# Tuning a nanobody against the electron transfer subunit of dihydroorotate dehydrogenase B

A glutamate on a β-strand stands out in this binding site, a negative charge among mostly nonpolar neighbors. It belongs to our target, the electron transfer subunit of bacterial dihydroorotate dehydrogenase B (NAD(+)), and the binder is a nanobody (VHH). Nothing here was tested at the bench: all structures and effects on binding are a model's predictions.

Target sequence: MNHLRAPVLSNIEVMPGVHLMRLEAPGIAKEARPGQFVMVHCGGDTFLPRPLSVHRVEGDRVALLFSIVGKGTLWLSQTKKGETLDMFGPLGNGFTINPESRNLLLVAGGMGIAPLYFLAEKAASQGKKVTLIHGARTRDALLPVSLPQEYYEKGLPPAGVNVVTATEDGSEGFKGLATQLIPHYLKGIDQVSACGPVAMYKSMAKMPELKDKDVQLSLEIMMGCGVGVCYGCTIKTKKGLKQVCKDGPVFGMKEIIL

Starting nanobody: EVKLVESGGGLVQPGGSLRLSCAASGSTFLLALMGWYRQTPGKQRDLVADIRVTGKINYGDSVKGRFTISRDNTKNTVYLQMNSLKPEDTAVYYCYGRYAFEAPYWGQGTQVTVSS

Modelled complex:
Amino acid sequence: MNHLRAPVLSNIEVMPGVHLMRLEAPGIAKEARPGQFVMVHCGGDTFLPRPLSVHRVEGDRVALLFSIVGKGTLWLSQTKKGETLDMFGPLGNGFTINPESRNLLLVAGGMGIAPLYFLAEKAASQGKKVTLIHGARTRDALLPVSLPQEYYEKGLPPAGVNVVTATEDGSEGFKGLATQLIPHYLKGIDQVSACGPVAMYKSMAKMPELKDKDVQLSLEIMMGCGVGVCYGCTIKTKKGLKQVCKDGPVFGMKEIIL
Amino acid sequence: EVKLVESGGGLVQPGGSLRLSCAASGSTFLLALMGWYRQTPGKQRDLVADIRVTGKINYGDSVKGRFTISRDNTKNTVYLQMNSLKPEDTAVYYCYGRYAFEAPYWGQGTQVTVSS
């Protein structure tokens, strides 16, 4: 675990209420794996730190993709290039990529695209074939796949990643839920990784097509300490109570009581 | 659950002013976007103005320069100052708001009538 004051390299609103922030954070960049998070101090000493998924690593740089939901994330959205952030991590148990897997299916609902983008890039850099399903209620809630190069130095999608979109209202891509696309893309898939709302997970848990697949889910739970001492992130599993910040955030789908 | 409650509508003479407000209740989370649409009978809702939680503003063409939208994040409230009102501004004004990645919440609407 690294504790540092990270210079802000950029902080851009990429869609209403969603910011892409790039930071100089070499200790975290060196150790971070997809599905891990950092704790970021947002404002004065009296505010609790905010858990933010690692979105990208590039050299000594870390990118965070976050939505504004309260005073802490609003403060964070207003930080400027050249300012520093007090943060620590990487934390948590991330997604696994089995060395023998060749084909991965990633399912992102809403902000779940944040950690899954990192997983997609990492898996593709290892020569894996990656399909990323990105679901939202409408097109305005999809992370734009062709953001300007200065935001993602190499652009979207990364080489070797096939991005497929679903919108509930049909405004872009498939009309419907991202989970409805899963059976279409499961042929030859070795691993499935998902991040999104609980309803998405409940739907996936009922899908017979996923019964024999290795499926990992990343859970989003409010955290106080980030290191497993405050018990603010406790969940129920088939093996008893677990702490998302210590034992997760990534769990096997069959392990979680949904 | 978020509820949006509008106030400030009414009857006003041409050239007059009104101030609408809309408070979001039922959650302490900030809405990523808040704004106003208006609708005359038989027509679709048209954007009047919206304002992001960051303060970035977008106006519809027909109200630009006459209307001013503002937002108080400490109260999760949006305001619409309407100046130089015209009979064409007569409509039901709907507050809306949404979180990132979610469908909007809508208020019940408040009538604005501009007539002699």

Residues are numbered sequentially along each chain, not by an antibody scheme.

In the starting design, the nanobody's CDR1 lays F29 and L30 against the target loop around V69. From CDR2, R52 pairs with the glutamate, E13, while V53 rests on the target's I68. From CDR3, F101 sits among nonpolar target residues and A103 meets the target's R137. Every mutation below is in the nanobody, and each candidate is compared with the baseline, the best design so far.

## R52M+G55R+I57A

R52 forms a salt bridge with the target's E13 and leans on P16, while G55 and I57 have no steady target contact. Can CDR2 give up one arginine and take on another three positions along?

The result is a large predicted loss, and the model cannot place the nanobody with confidence. Methionine cannot form the salt bridge, which is a plausible cause, but the other mutations may share the blame.

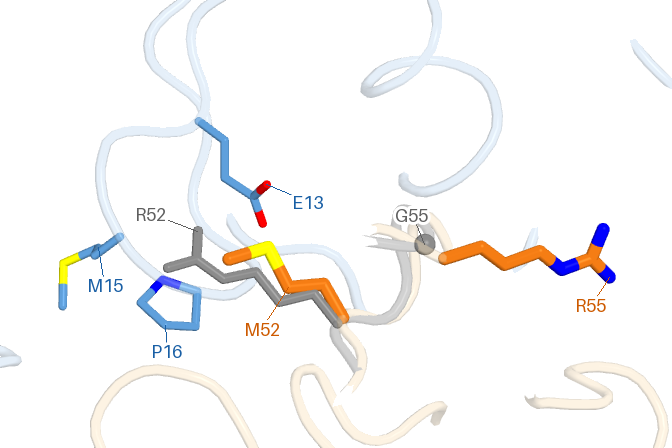
R52M and G55R near the target's E13, M15 and P16, with old side chains in gray, new ones in orange and target residues in blue. The close-ups each come from a single predicted structure, whose polar contacts are dashed; a bond that most other predictions lack is treated as absent in the text.

## R98F

R98, in CDR3, only grazes the target's P16 and D140. What happens when an aromatic ring takes its place?

R98F is predicted to be very harmful, leaving no reliable binding pose. Such light contacts hardly explain this. The position may need a flexible, positively charged side chain, or may help shape CDR3.

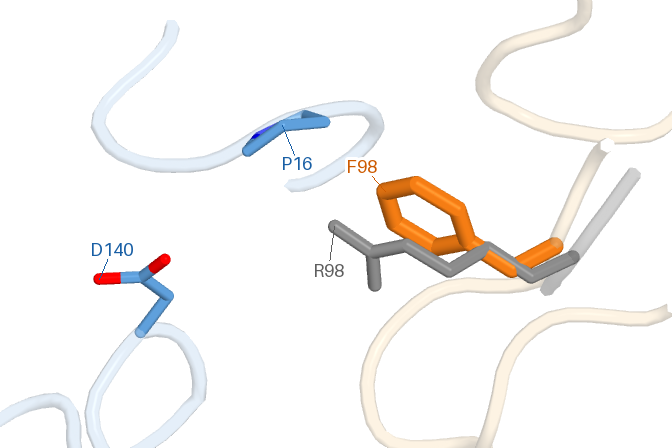
R98F with the target's P16 and D140.

## R52T

This candidate changes only the arginine that touches the target's E13 and P16. Will a small polar residue do?

R52T is predicted to be harmful, and the pose becomes uncertain. Threonine is uncharged and much shorter, so it probably cannot replace the link to E13.

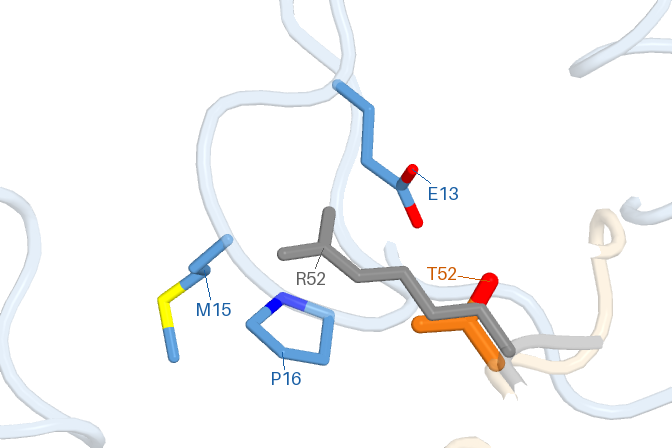
R52T with the target's E13, M15 and P16.

## R52F

Besides pairing with the target's E13, R52 lies against P16, and prolines often pack well with aromatic rings. How does phenylalanine fare here?

It brings a large predicted loss, with no dependable placement. Whatever a ring could offer P16, it seems not to make up for leaving E13 without its partner.

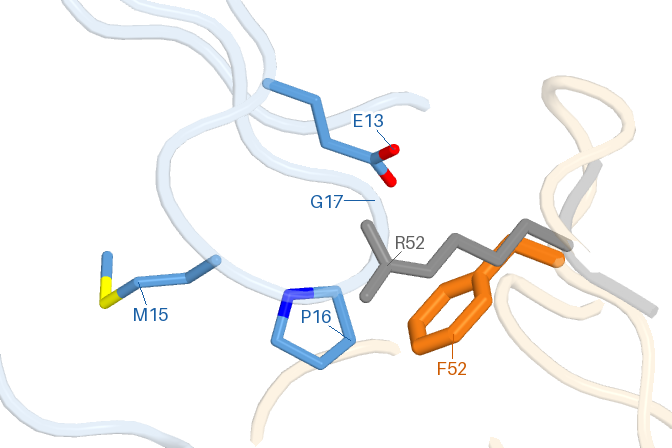
R52F with the target's E13, M15, P16 and G17.

## A32G+T54I+F101Y

A32 brushes the target's P16 and G17, and T54 lightly meets E13, H19, I68 and S77. F101 is nestled against M15, V18, G110, M111 and A141. What do these modest chemical changes add up to?

Together they are predicted to be very harmful, and no trustworthy pose emerges. Tyrosine brings a hydroxyl into nonpolar surroundings, glycine may loosen CDR1, and isoleucine removes a polar group. The candidate cannot tell us which matters.

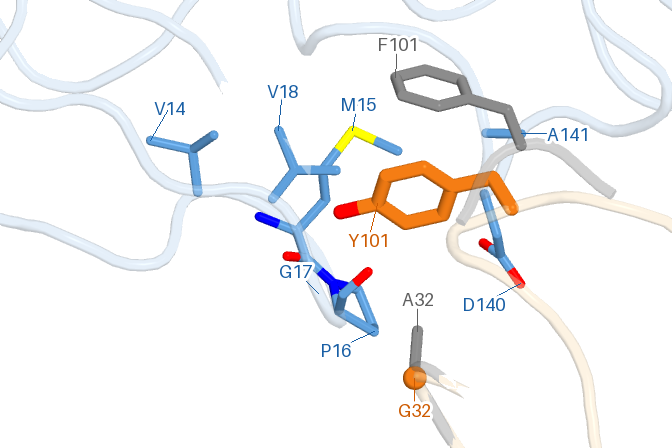
F101Y and A32G, laid onto the earlier design's pose, with the target's V14 through V18, D140 and A141.

## L30M

L30 makes a backbone-to-backbone hydrogen bond with the target's V69 and lies against V69, G70 and L74. Does a longer, unbranched side chain suit this spot?

L30M is predicted to be helpful and becomes the baseline. M30 keeps those interactions and also reaches the target's K71, although the nanobody's framework residue N73 loses its contact with L74. Methionine's flexibility probably lets it follow the surface where the loop meets the helix.

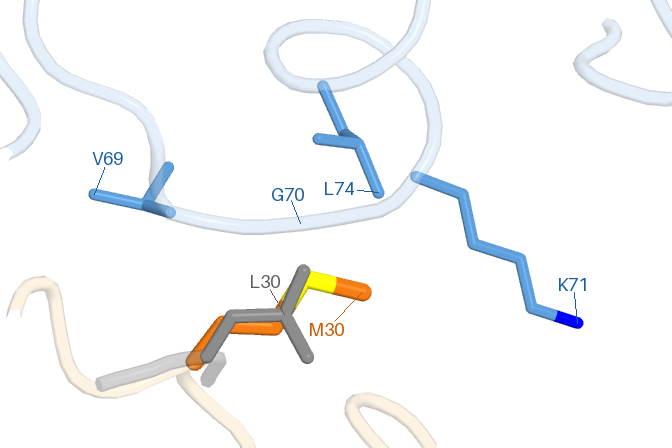
L30M with the target's V69, G70, K71 and L74.

## M30L+A100V+A103P

M30 covers the target's V69, G70, K71 and L74. In CDR3, A100 skims P16, G17, V18 and S67, and A103 now only brushes R137. How does leucine at 30 combine with bulkier replacements for both alanines?

The combination is a large predicted loss, without a credible pose. Leucine supported a pose in the starting design, so suspicion falls on CDR3. Valine could crowd the target, or proline could distort the loop.

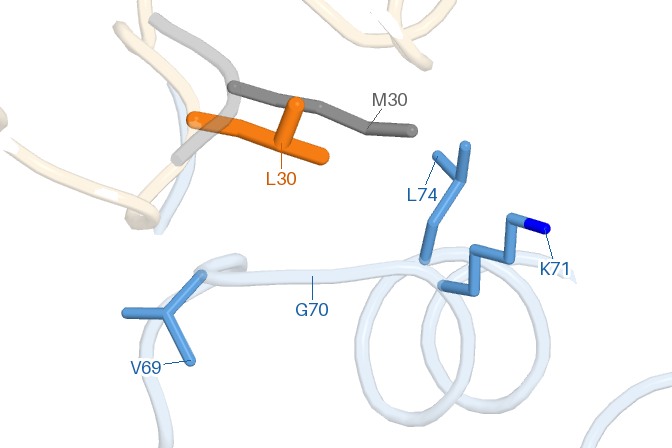
M30L with the target's V69, G70, K71 and L74.

## M30Y

M30 bonds to the target's V69 through its backbone and extends its side chain to K71 and L74. Is tyrosine a match for that surface?

On this baseline, M30Y is predicted to be very harmful, and the model settles on no clear pose. A rigid ring may be harder to accommodate beside the current neighbors, but there are no contacts to confirm that.

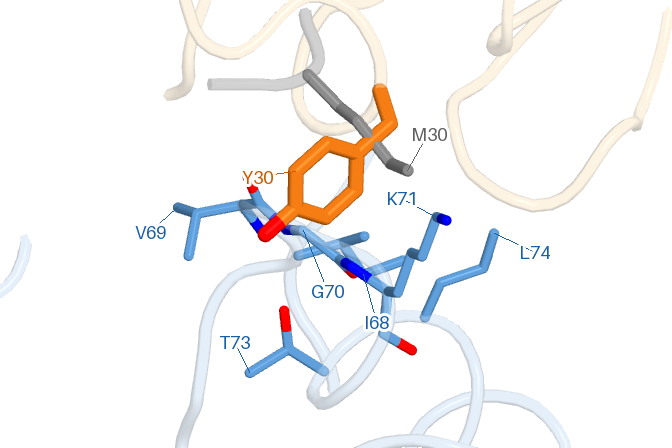
M30Y, laid onto the earlier design's pose, with the target's I68, V69, G70, K71, T73 and L74.

## F29R+M30Y+R98K

F29 rests on the target's V69, M30 spans V69, G70, K71 and L74, and R98 grazes P16. What does the same tyrosine do in this company?

This time there is a predicted gain, and all three mutations pass into the baseline. Y30 keeps the backbone hydrogen bond and covers the same residues as methionine. R29 has only a faint contact with V69, and K98 has no steady one with the target.

The contacts do not explain the gain. Replacing the neighboring ring at 29 may give tyrosine room, but F29R and R98K are not tested separately. The lesson is that a mutation's effect can reverse with its context.

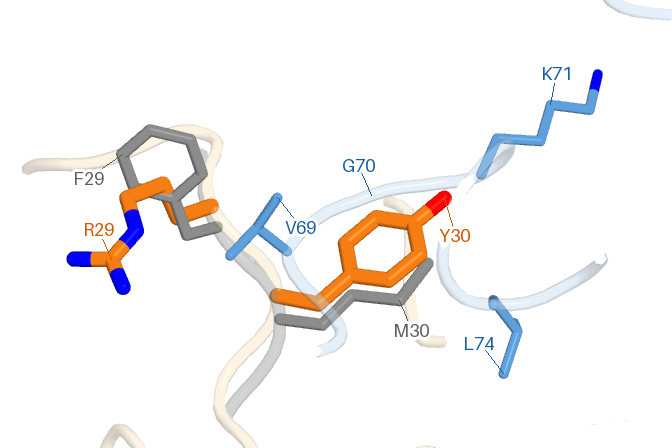
M30Y and F29R with the target's V69, G70, K71 and L74.

## Y30I

Y30 stretches from the target's V69 and G70 to K71 and L74. Can a compact hydrophobic residue fill the role?

The swap gives a large predicted loss. I30 retains the backbone hydrogen bond and the contacts with V69 and G70, but no longer reaches K71 or L74. Leucine, methionine and tyrosine can all touch L74, so coverage of this helix probably matters.

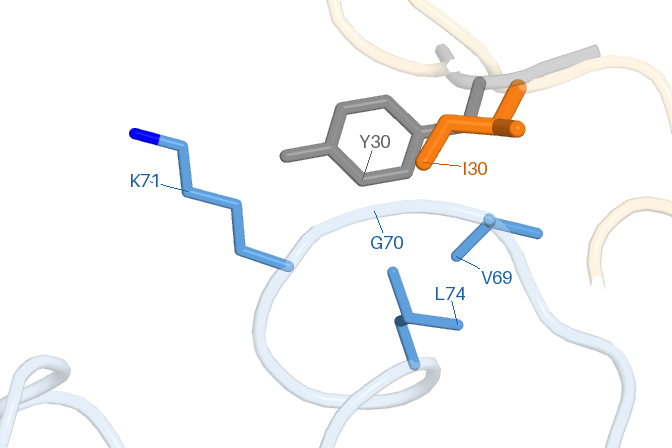
Y30I with the target's V69, G70, K71 and L74.

## R52L+T54A+F101L

R52 holds the target's E13 and P16, while T54 lightly touches E13, H19, I68, L74 and S77. F101's neighbors now include L143 alongside M15, V18, G110, M111 and A141. What follows when all three become smaller aliphatic residues?

The candidate is predicted to be very harmful. L101 meets the same residues as phenylalanine, A54 stays peripheral, and A100 gains contact with the target's G17. L52 keeps P16 but loses E13. The missing salt bridge is the likeliest cause given the other results at 52, though it is not isolated here.

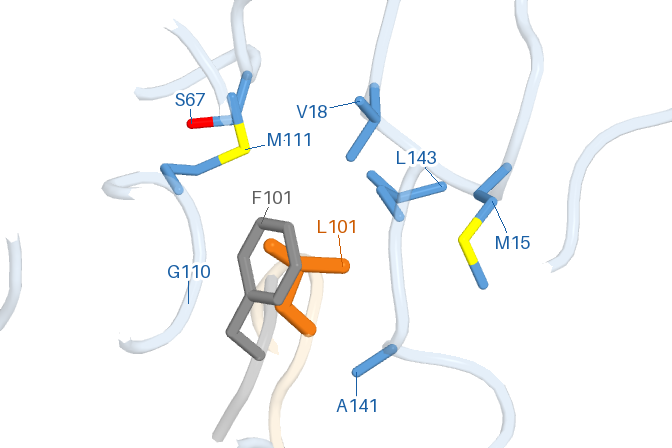
F101L with the target's M15, V18, S67, G110, M111, A141 and L143.

## R52K

R52 pairs its positive charge with the target's E13 and lies along P16. Is lysine, with the same charge, interchangeable with it?

No: R52K is a large predicted loss, and the pose is no longer well defined. Charge alone appears insufficient. Arginine reaches farther, and its flat guanidinium group can donate paired hydrogen bonds to a carboxylate.

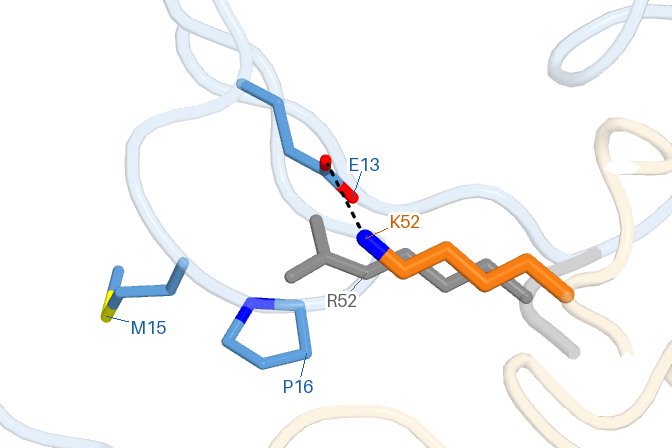
R52K with the target's E13, M15 and P16.

## R52W

Tryptophan offers both a flat surface and a hydrogen-bond donor. Can it take over R52's contacts with the target's E13 and P16?

R52W is predicted to be very harmful, again with no convincing placement. The indole is bulky and neutral, and the position seems to require arginine's charge and shape together.

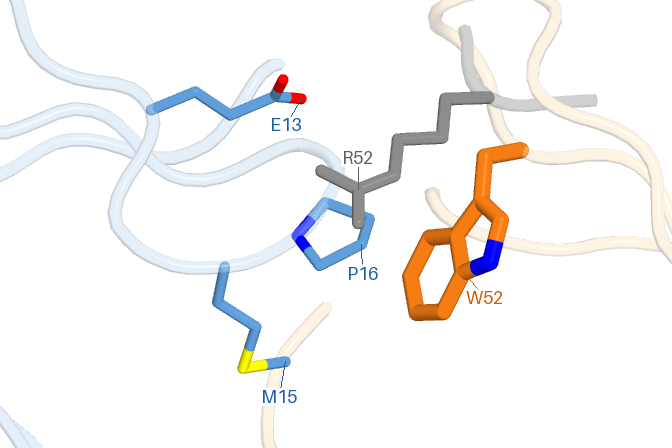
R52W with the target's E13, M15 and P16.

## F101W

F101 occupies the patch formed by the target's M15, V18, G110, M111, A141 and L143. How does a larger ring fare there?

F101W is predicted to be harmless, about level with the baseline, which keeps phenylalanine. W101 gives up A141, reaches L65 and I113, and forms a hydrogen bond to the target's S67. The patch apparently has room, but extra contacts need not mean stronger predicted binding.

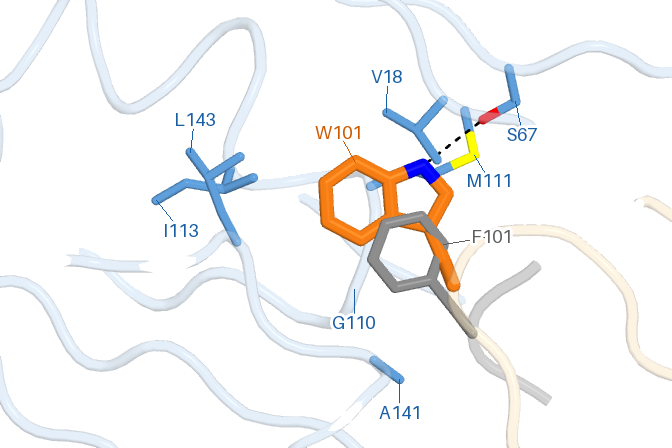
F101W with the target's V18, S67, G110, M111, I113, A141 and L143.

## K56Y

K56, in CDR2, makes only glancing contact with the target's E13. What does replacing it with tyrosine do?

It causes a large predicted loss. Y56 has no steady target contact, a small change for so large an effect. Lysine's charge may attract E13 even without close packing.

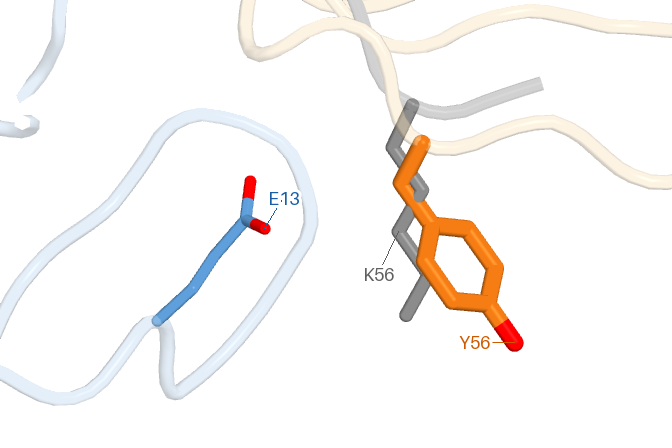
K56Y with the target's E13.

## Y30V+A32I+T54N

Y30 covers the target's V69, G70, K71 and L74. A32 sits lightly on P16 and G17, and T54 skims residues including E13 and I68. Can bulk be moved from 30 to 32 while 54 stays polar?

This set is predicted to be very harmful, and the pose shifts. V30 keeps the backbone hydrogen bond and adds I68 but loses K71. I32 presses against P16, G17 and I68, while N54 only brushes E13. Elsewhere, the nanobody's V53 moves from I68 to L74, and R52 loses its packing against E13 and P16. The added bulk at 32 may displace CDR2, though no mutation is isolated.

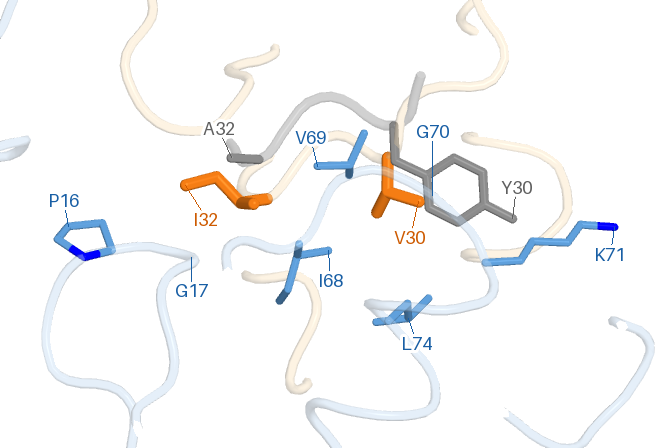
Y30V and A32I with the target's P16, G17, I68 through K71, and L74.

## The resulting design

The best design overall is the F29R+M30Y+R98K candidate, which differs from the start by F29R+L30Y+R98K. It represents a large predicted gain over the start, with moderate confidence in the modelled interface.

Final nanobody: EVKLVESGGGLVQPGGSLRLSCAASGSTRYLALMGWYRQTPGKQRDLVADIRVTGKINYGDSVKGRFTISRDNTKNTVYLQMNSLKPEDTAVYYCYGKYAFEAPYWGQGTQVTVSS

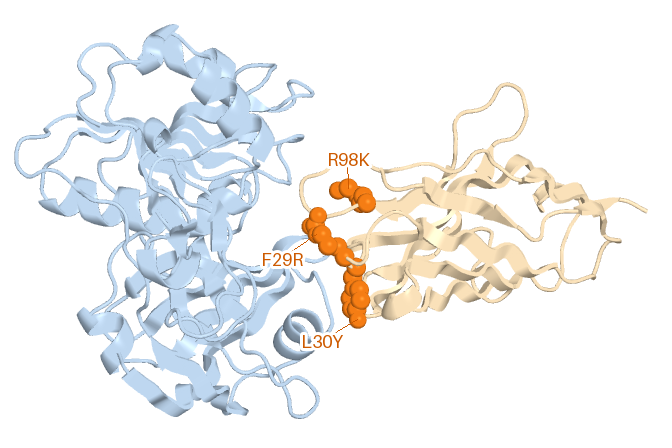
The whole final complex, with the target in pale blue, the nanobody in pale orange and the side chains that differ from the start as orange spheres.

## What this target wants

The predictions favor an interface carried by nanobody positions 52, 30 and 101, supported by V53 on the target's I68 and A103 on R137. Position 52 needs arginine to pair with E13 and lie against P16; no replacement tried, even lysine, holds up.

At 30, they favor a backbone hydrogen bond to V69 and a side chain long enough to reach both K71 and L74. Methionine works in the starting context, whereas tyrosine works only with F29R+R98K among the combinations tried. At 101, they favor phenylalanine or tryptophan against the nonpolar patch around M15, V18 and M111.

The predictions argue against short β-branched residues at 30, and against trading the positive side chains at 56 and 98 for aromatic rings, even though those positions hardly touch the target. Enlarging the alanines at 32, 100 and 103 also looks risky, although that evidence comes only from combined mutations.